Sequence edits to a helical minibinder against a PEP-CTERM sorting domain-containing protein

The target is a PEP-CTERM sorting domain-containing protein from Oxalobacteraceae, and the sequence used may be one domain of it: MLKKIIISGLLAASATLAHADTPAPTRWAFLWTGFYADYDQSFHPEYYENGTFGGVDANHDGVIGLNELSELKIDGIDYVTSNCQGTCSVISFSYVLGGELSFLARNRLTWNAGDVTVINAVEYETGVAIRYTTSYGGHHDDASYFFTPKTVETITQLTPVPEPESYAMLGAGLLLLAGVARSKKKAGR
The binder is a 66-residue minibinder, and its starting sequence is: QKDFFLNKFFFKYFMILLEKFGDRSPEELLKIFDDLDKLKQRLKQENPDPETMEKLFEEFLEEYER

This is the structural model for those sequences.
Amino acid sequence: MLKKIIISGLLAASATLAHADTPAPTRWAFLWTGFYADYDQSFHPEYYENGTFGGVDANHDGVIGLNELSELKIDGIDYVTSNCQGTCSVISFSYVLGGELSFLARNRLTWNAGDVTVINAVEYETGVAIRYTTSYGGHHDDASYFFTPKTVETITQLTPVPEPESYAMLGAGLLLLAGVARSKKKAGR
Amino acid sequence: QKDFFLNKFFFKYFMILLEKFGDRSPEELLKIFDDLDKLKQRLKQENPDPETMEKLFEEFLEEYER
């Protein structure tokens, strides 16, 4: 069942951003450190989650909105490009440049085989919680990890790989001979 | 307690197992998930470091591959 979902549809949308003449999206890394865990009702400063996101502020309003989001990667899964065989979604997203990151993202599988129902899910709700749910064959587990005022968020803009050879050491001209180094990037692929 | 990381790995390997073995019978799938939960409960009790947790989940996965 899960194998019939094709990821290529989302990758095709992402591929339009990878063209050589198209501006690359700006990317950021986020890190959240410290969560309150429901299972023992205590704060754990050593718990963390991190990921990356990216987009282009196409309308120049200082906000990356959901329709401008090109990447949201958490635990090795890109909730935008991979589709996770249809189990991933970004329900809401906004990033104020230099400011607030806010999103609700979910990876939720519901699968039925005969009389067996399987649920396996994680949900990321910024400022609220990270929630896990697993259910199968009468078995049920939930776990919640809450954001608190003691939770630390760090957002860092990721730097593109610098290519000083691609322009004249900031002056342009023949120093764009760095294009020679770029021609070796497998011009056919 | 490293419950946060344990849930992260359990989620990951649950998804991988269903991706790889989703075509198996419902009885086989329930057994695979019960065995994964037994591993989770064992690791919850033993509370190893996260690198060891992930290694043990990966070894579990390899046991089910042909």

The site lies mostly on β-strands of the target. Tyrosines crowd one end (Tyr39, Tyr47, Tyr48, Tyr145), with the acids Glu49 and Asp75 close to the same contacts. The middle is a mixed surface of Asn107, Asn120, Ala121, Val122, Tyr132 and Thr134. The far end holds a greasy patch, Leu109, Trp111, Ala113, Val116 and Val118, bordered by Tyr136, His139 and Asp141. Helix 1 of the binder runs from the tyrosines to Trp111, and helix 2 covers the far end. Structures and binding outcomes alike are computed, the outcomes from interface scores on predicted complexes, and nothing here has been measured. Each variant below is compared with the template, the best design so far.

The first variant carries F14D, in the middle of helix 1. In the template, Phe14 lies against the target's Val118, Asn120, Thr134 and Tyr136. The edit is predicted to destabilize the complex strongly, and the template stays as it is. Asp14 keeps only Asn120, to which it hydrogen-bonds. The binder also shifts in its pose, and at the far end of the helix Asp3 loses its side-chain hydrogen bond to Tyr145. A likely reason is that a charged side chain is a poor substitute for a large nonpolar one beside Val118 and Tyr136.

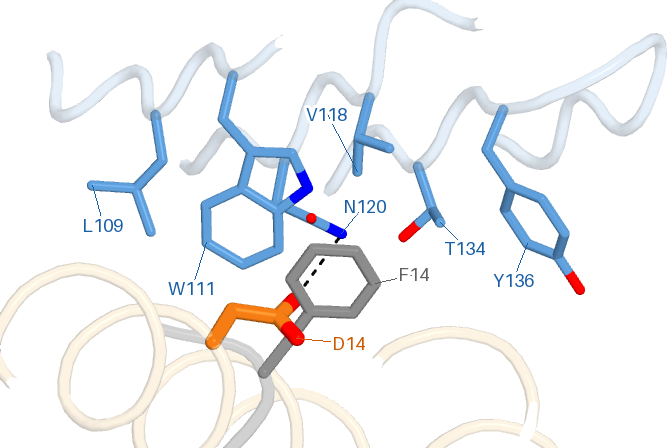
F14D in close-up, with the old side chain gray, the new one orange and target residues including Val118, Asn120, Thr134 and Tyr136 blue. Dashes in these pictures mark polar contacts in a single prediction; the text counts only contacts that most of the models share.

The next variant, F33L+D37R, changes two positions on helix 2. Phe33 packs against Val118 and Tyr136 and makes a backbone hydrogen bond to Tyr136, while Asp37 only grazes Tyr136 and His139. Together the edits are predicted to stabilize the complex, and this design becomes the template. Leu33 keeps every contact Phe33 had. Arg37 hydrogen-bonds to Tyr136 and rests on His139. The longer arginine probably reaches what the short aspartate could not, though the pair was not tested separately and the credit cannot be divided.

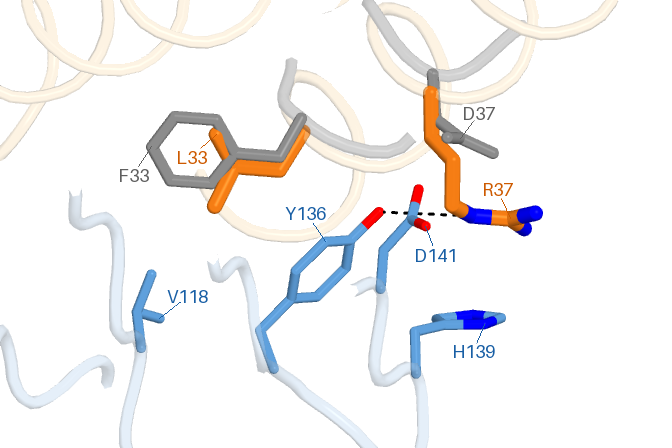
F33L and D37R in close-up beside the target's Val118, Tyr136, His139 and Asp141.

D3H is made at the start of helix 1. Asp3 touches Tyr39 and hydrogen-bonds to Tyr145 through both its side chain and its backbone. The edit is predicted to leave the complex about as stable as before, and it is not carried forward. His3 still packs on Tyr39 and still hydrogen-bonds to Tyr145, but the backbone bond is gone. Histidine, also polar, seems able to stand in for aspartate among these tyrosines.

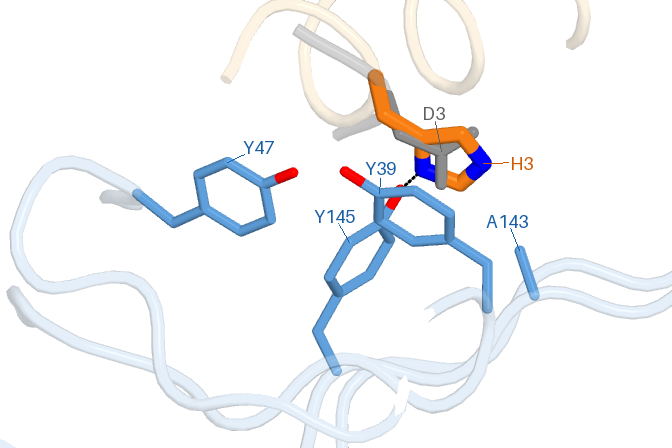
D3H in close-up, with the target's Tyr39, Tyr47, Ala143 and Tyr145.

F11E alters the centre of helix 1. Phe11 is surrounded by Asn107, Asn120, Ala121, Val122 and Tyr132, and its backbone hydrogen-bonds to Asn120. The variant is expected to hurt binding badly, so the template stands. The model offers no reliable placement for Glu11, and hence no new contacts to read. The likely cause is the cost of putting a negative charge where an aromatic ring had been packed.

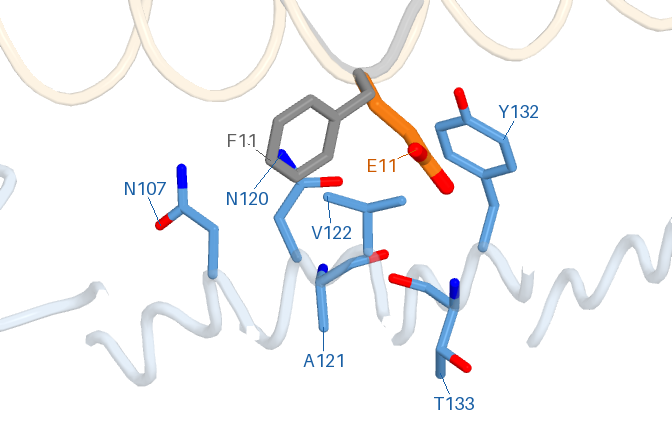
F11E laid onto the earlier design's pose, near the target's Asn107, Asn120, Ala121, Val122 and Tyr132.

F10L swaps one nonpolar side chain for another on helix 1. Phe10 has a single listed neighbour on the target, Thr134. Even so, the edit is predicted to be strongly destabilizing, and it is dropped. Leu10 makes no lasting contact with the target, and Asp3 loses both of its hydrogen bonds to Tyr145. Leucine's smaller size may explain the lost contact, but one threonine hardly accounts for so large a drop.

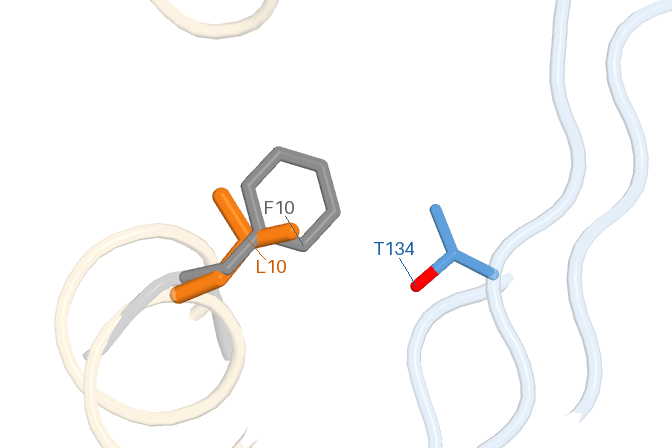
F10L in close-up, with the target's Thr134.

P26E sits at the beginning of helix 2, where Pro26 lies on Ala113 and Gly114. This variant is expected to hurt, plainly though not drastically, and the template is kept. Glu26 still touches Ala113 but not Gly114. Nearby, Leu30 lets go of Ala113 and Leu33 of Val118. A charged side chain probably gains little from this small, nonpolar corner.

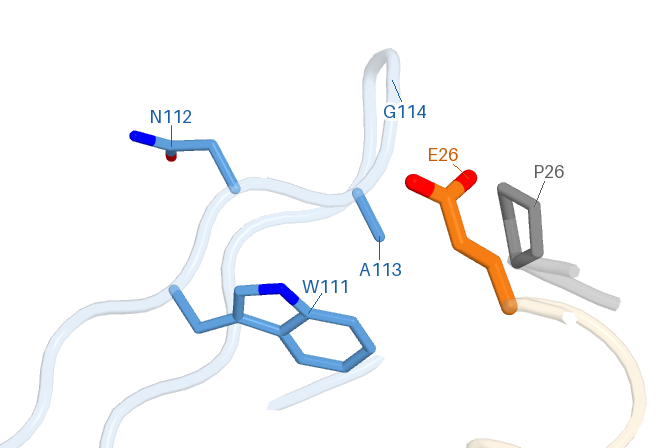
P26E in close-up, with the target's Trp111, Asn112, Ala113 and Gly114.

D3P+F11M returns to two positions on helix 1: Asp3, with its bonds to Tyr145, and Phe11, in its central pocket. The combination is predicted to destabilize the complex strongly and goes no further. Pro3 touches only Tyr47. Met11 keeps Asn120, Ala121 and Val122 but loses Asn107, Tyr132 and the backbone hydrogen bond. Phe4 also gives up Tyr48, Ile130 and Tyr145. Proline cannot replace the side-chain hydrogen bond of aspartate, and methionine has no aromatic ring, so either edit may be to blame.

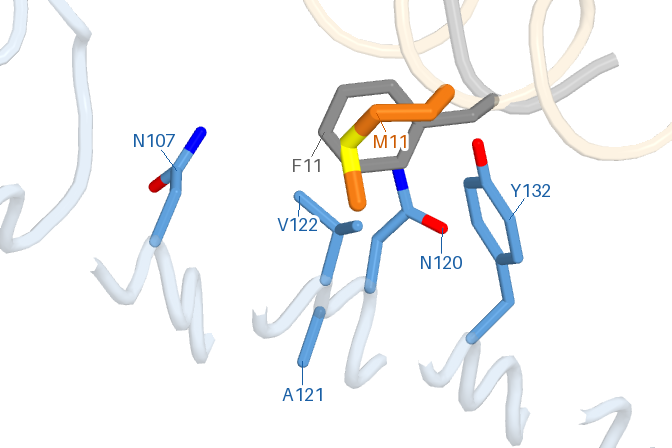
F11M in close-up, with the target's Asn107, Asn120, Ala121, Val122 and Tyr132.

K8G+E19R changes charge at two points along helix 1. Lys8 forms salt bridges with the target's Glu49 and Asp75, whereas Glu19 makes only slight contact with Gln85. The variant is expected to hurt severely, and the template does not change. Neither new residue is placed with any confidence. Glycine has no side chain with which to answer the two acids, which is a plausible cause, although the effect of Arg19 is not isolated.

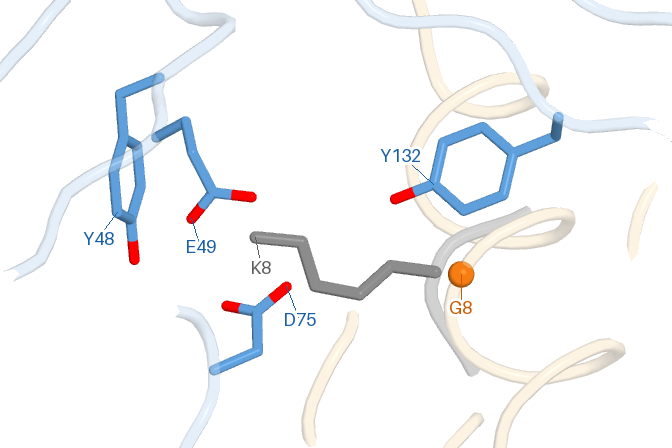
K8G laid onto the earlier design's pose, near the target's Tyr48, Glu49, Asp75 and Tyr132.

F4L+E19Q pairs an edit at the tyrosine end with another at position 19. Phe4 packs among Tyr47, Tyr48, Ile130 and Tyr145, and Glu19 again only brushes Gln85. The pair is predicted to be strongly destabilizing and is set aside. Leu4 moves to Tyr39, His44, Glu46, Tyr47 and Tyr145, with a backbone hydrogen bond to Tyr145, while Gln19 touches Gln85 as lightly as before. Leu4 has no fewer neighbours than Phe4, so a contact list does not explain the loss. The missing aromatic ring among tyrosines is one possibility.

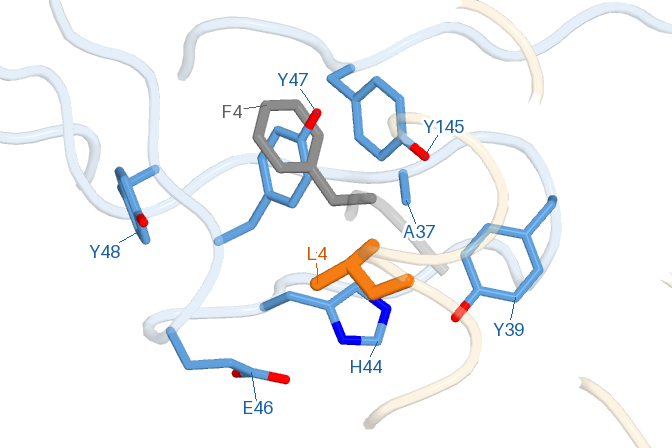
F4L in close-up, with target residues including Tyr39, His44, Tyr47, Tyr48 and Tyr145.

L18P+R37E affects both helices. Leu18, late in helix 1, packs on Leu109, Trp111 and Val118. Arg37, on helix 2, hydrogen-bonds to Tyr136 and lies on His139. Together the edits are expected to hurt a great deal, and neither is kept. Pro18 retains Leu109 and Trp111 but not Val118, and Glu37 hydrogen-bonds to His139 instead of Tyr136. Proline fits poorly within a helix, which may matter more than the modest change in contacts, but the two edits cannot be told apart.

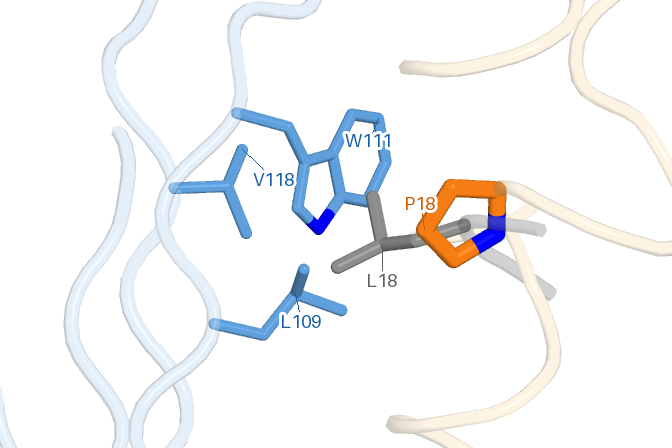
L18P in close-up, with the target's Leu109, Trp111 and Val118.

Q1S edits the first residue, in the loop before helix 1. Gln1 in the template makes only faint contact with Tyr39, His44, Glu46 and Tyr47. The edit is predicted to stabilize the complex, and the template now carries Ser1 along with Leu33 and Arg37. Ser1 packs on Tyr39 and hydrogen-bonds to it, and its backbone hydrogen-bonds to Tyr47. Asp3 adds a backbone hydrogen bond to Tyr47 as well. A small polar side chain seems to settle more easily against the tyrosines than the longer glutamine.

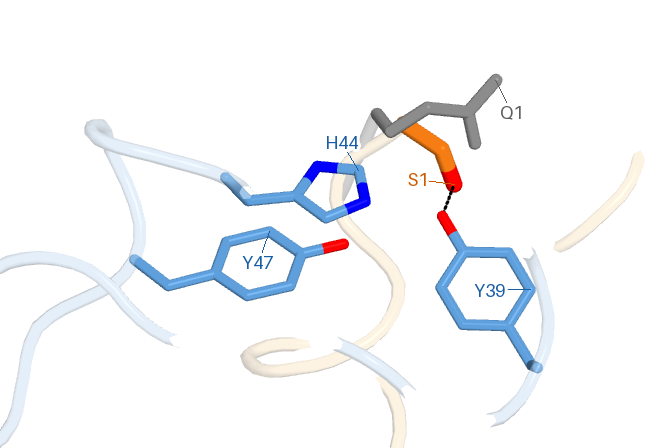
Q1S in close-up, with the target's Tyr39, His44 and Tyr47.

F14V+M15N changes two neighbours on helix 1. Phe14 covers Val118, Asn120, Thr134 and Tyr136, and Met15 packs on Leu109. The double edit is predicted to make little difference, and the template is retained. Val14 touches only Asn120, while Asn15 trades Leu109 for a hydrogen bond to Asn120. On helix 2, Leu33 and Asp34 lose backbone hydrogen bonds to Tyr136. Valine is smaller but still nonpolar, which may be why the lost contacts cost so little.

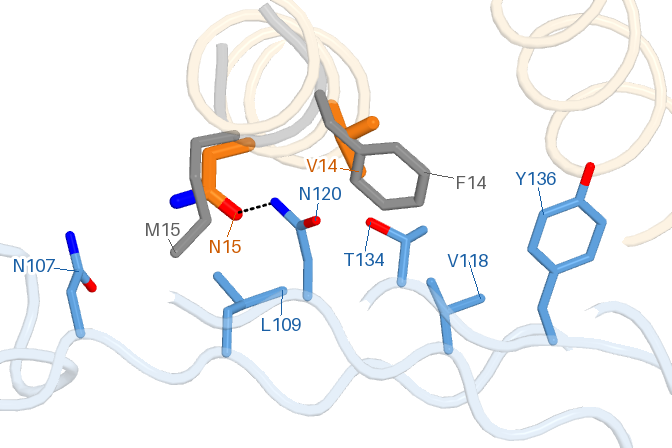
F14V and M15N in close-up, with target residues including Leu109, Val118, Asn120, Thr134 and Tyr136.

F11Y+R37S combines a hydroxyl added in the central pocket with a shorter side chain on helix 2. Phe11 has its usual five neighbours, and Arg37 now packs on and hydrogen-bonds to His139. The variant is predicted to destabilize the complex strongly and is rejected. Tyr11 keeps most of the packing and the backbone bond to Asn120, and gains a hydrogen bond to Asn107. Ser37 hydrogen-bonds to Tyr136 but leaves His139. These contacts do not explain so large a loss; the added hydroxyl may be unwelcome in the pocket, or the loss of arginine may matter.

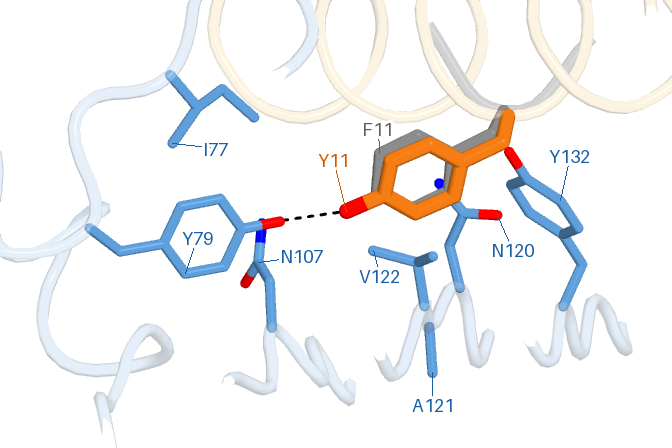
F11Y in close-up, with target residues including Asn107, Asn120, Ala121, Val122 and Tyr132.

F10Y+L29K makes a nonpolar position on each helix more polar. Phe10 packs on Thr134, and Leu29 barely meets Trp111 and Ala113. The pair is expected to hurt strongly, and the template remains. Tyr10 still packs on Thr134. Lys29 packs on Trp111 and Ala113, and its side chain hydrogen-bonds to the backbone of Asn112. The variant thus looks better connected at both sites yet fares much worse, and the contacts do not say why. A charge set beside a greasy patch is one candidate.

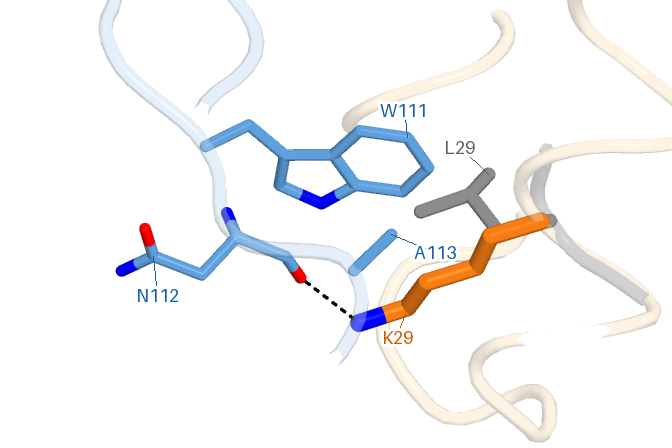
L29K in close-up, with the target's Trp111, Asn112 and Ala113.

F14V is also made alone, again replacing the phenylalanine that packs on Val118, Asn120, Thr134 and Tyr136. It is predicted to be nearly neutral, and the template is unchanged. Val14 keeps only Asn120, and the backbone hydrogen bonds of Leu33 and Asp34 to Tyr136 disappear, while Asp34 packs on Tyr136 instead. A nonpolar side chain of reduced size appears to be enough here.

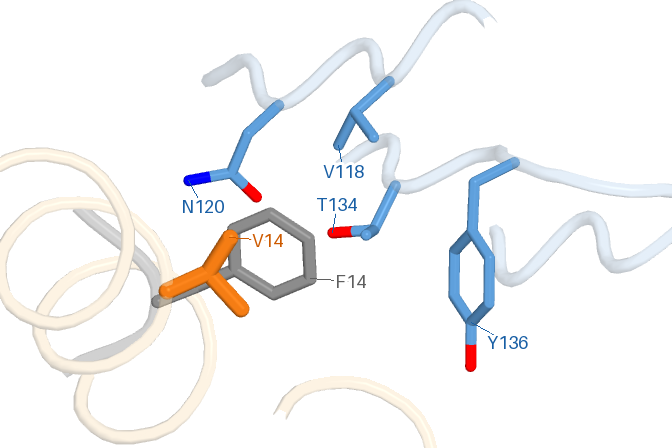
F14V in close-up, with the target's Val118, Asn120, Thr134 and Tyr136.

The best design therefore carries F33L, D37R and Q1S, and is predicted to bind far better than the starting design: SKDFFLNKFFFKYFMILLEKFGDRSPEELLKILDDLRKLKQRLKQENPDPETMEKLFEEFLEEYER

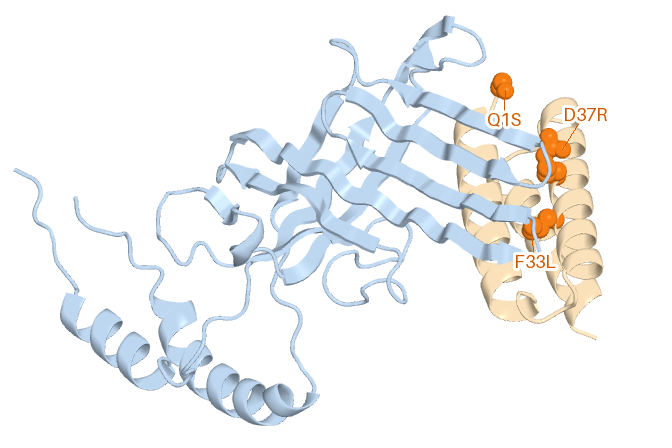
The whole final complex, with the target pale blue, the binder pale orange and the side chains that differ from the start shown as orange spheres.

Taken together, the predictions favor a binder that keeps an aromatic, nonpolar stripe along helix 1. Phe11 is central: glutamate alone is strongly disfavored there, and methionine and tyrosine each appear in a strongly weakened pair. Phe10 does not tolerate leucine, for reasons the contacts leave open. Phe4 probably belongs among the tyrosines, though its only replacement came with a second edit. Position 14 is more forgiving, accepting valine but not aspartate, so it needs a nonpolar side chain rather than a particular one.

Around this stripe, the site favors polar groups at its edges. Near Tyr39, Tyr47 and Tyr145, a small serine at position 1 is expected to help, and position 3 accepts either aspartate or histidine. A positive charge at position 8 suits Glu49 and Asp75, and losing it is probably costly. On helix 2, leucine at 33 and arginine at 37 are favored as a pair, with Arg37 reaching His139. At the greasy end, the predictions advise against glutamate at position 26 and, less certainly, against proline at 18 or lysine at 29. They also counsel caution about counting contacts, since several variants gain hydrogen bonds or neighbours and are still expected to bind worse.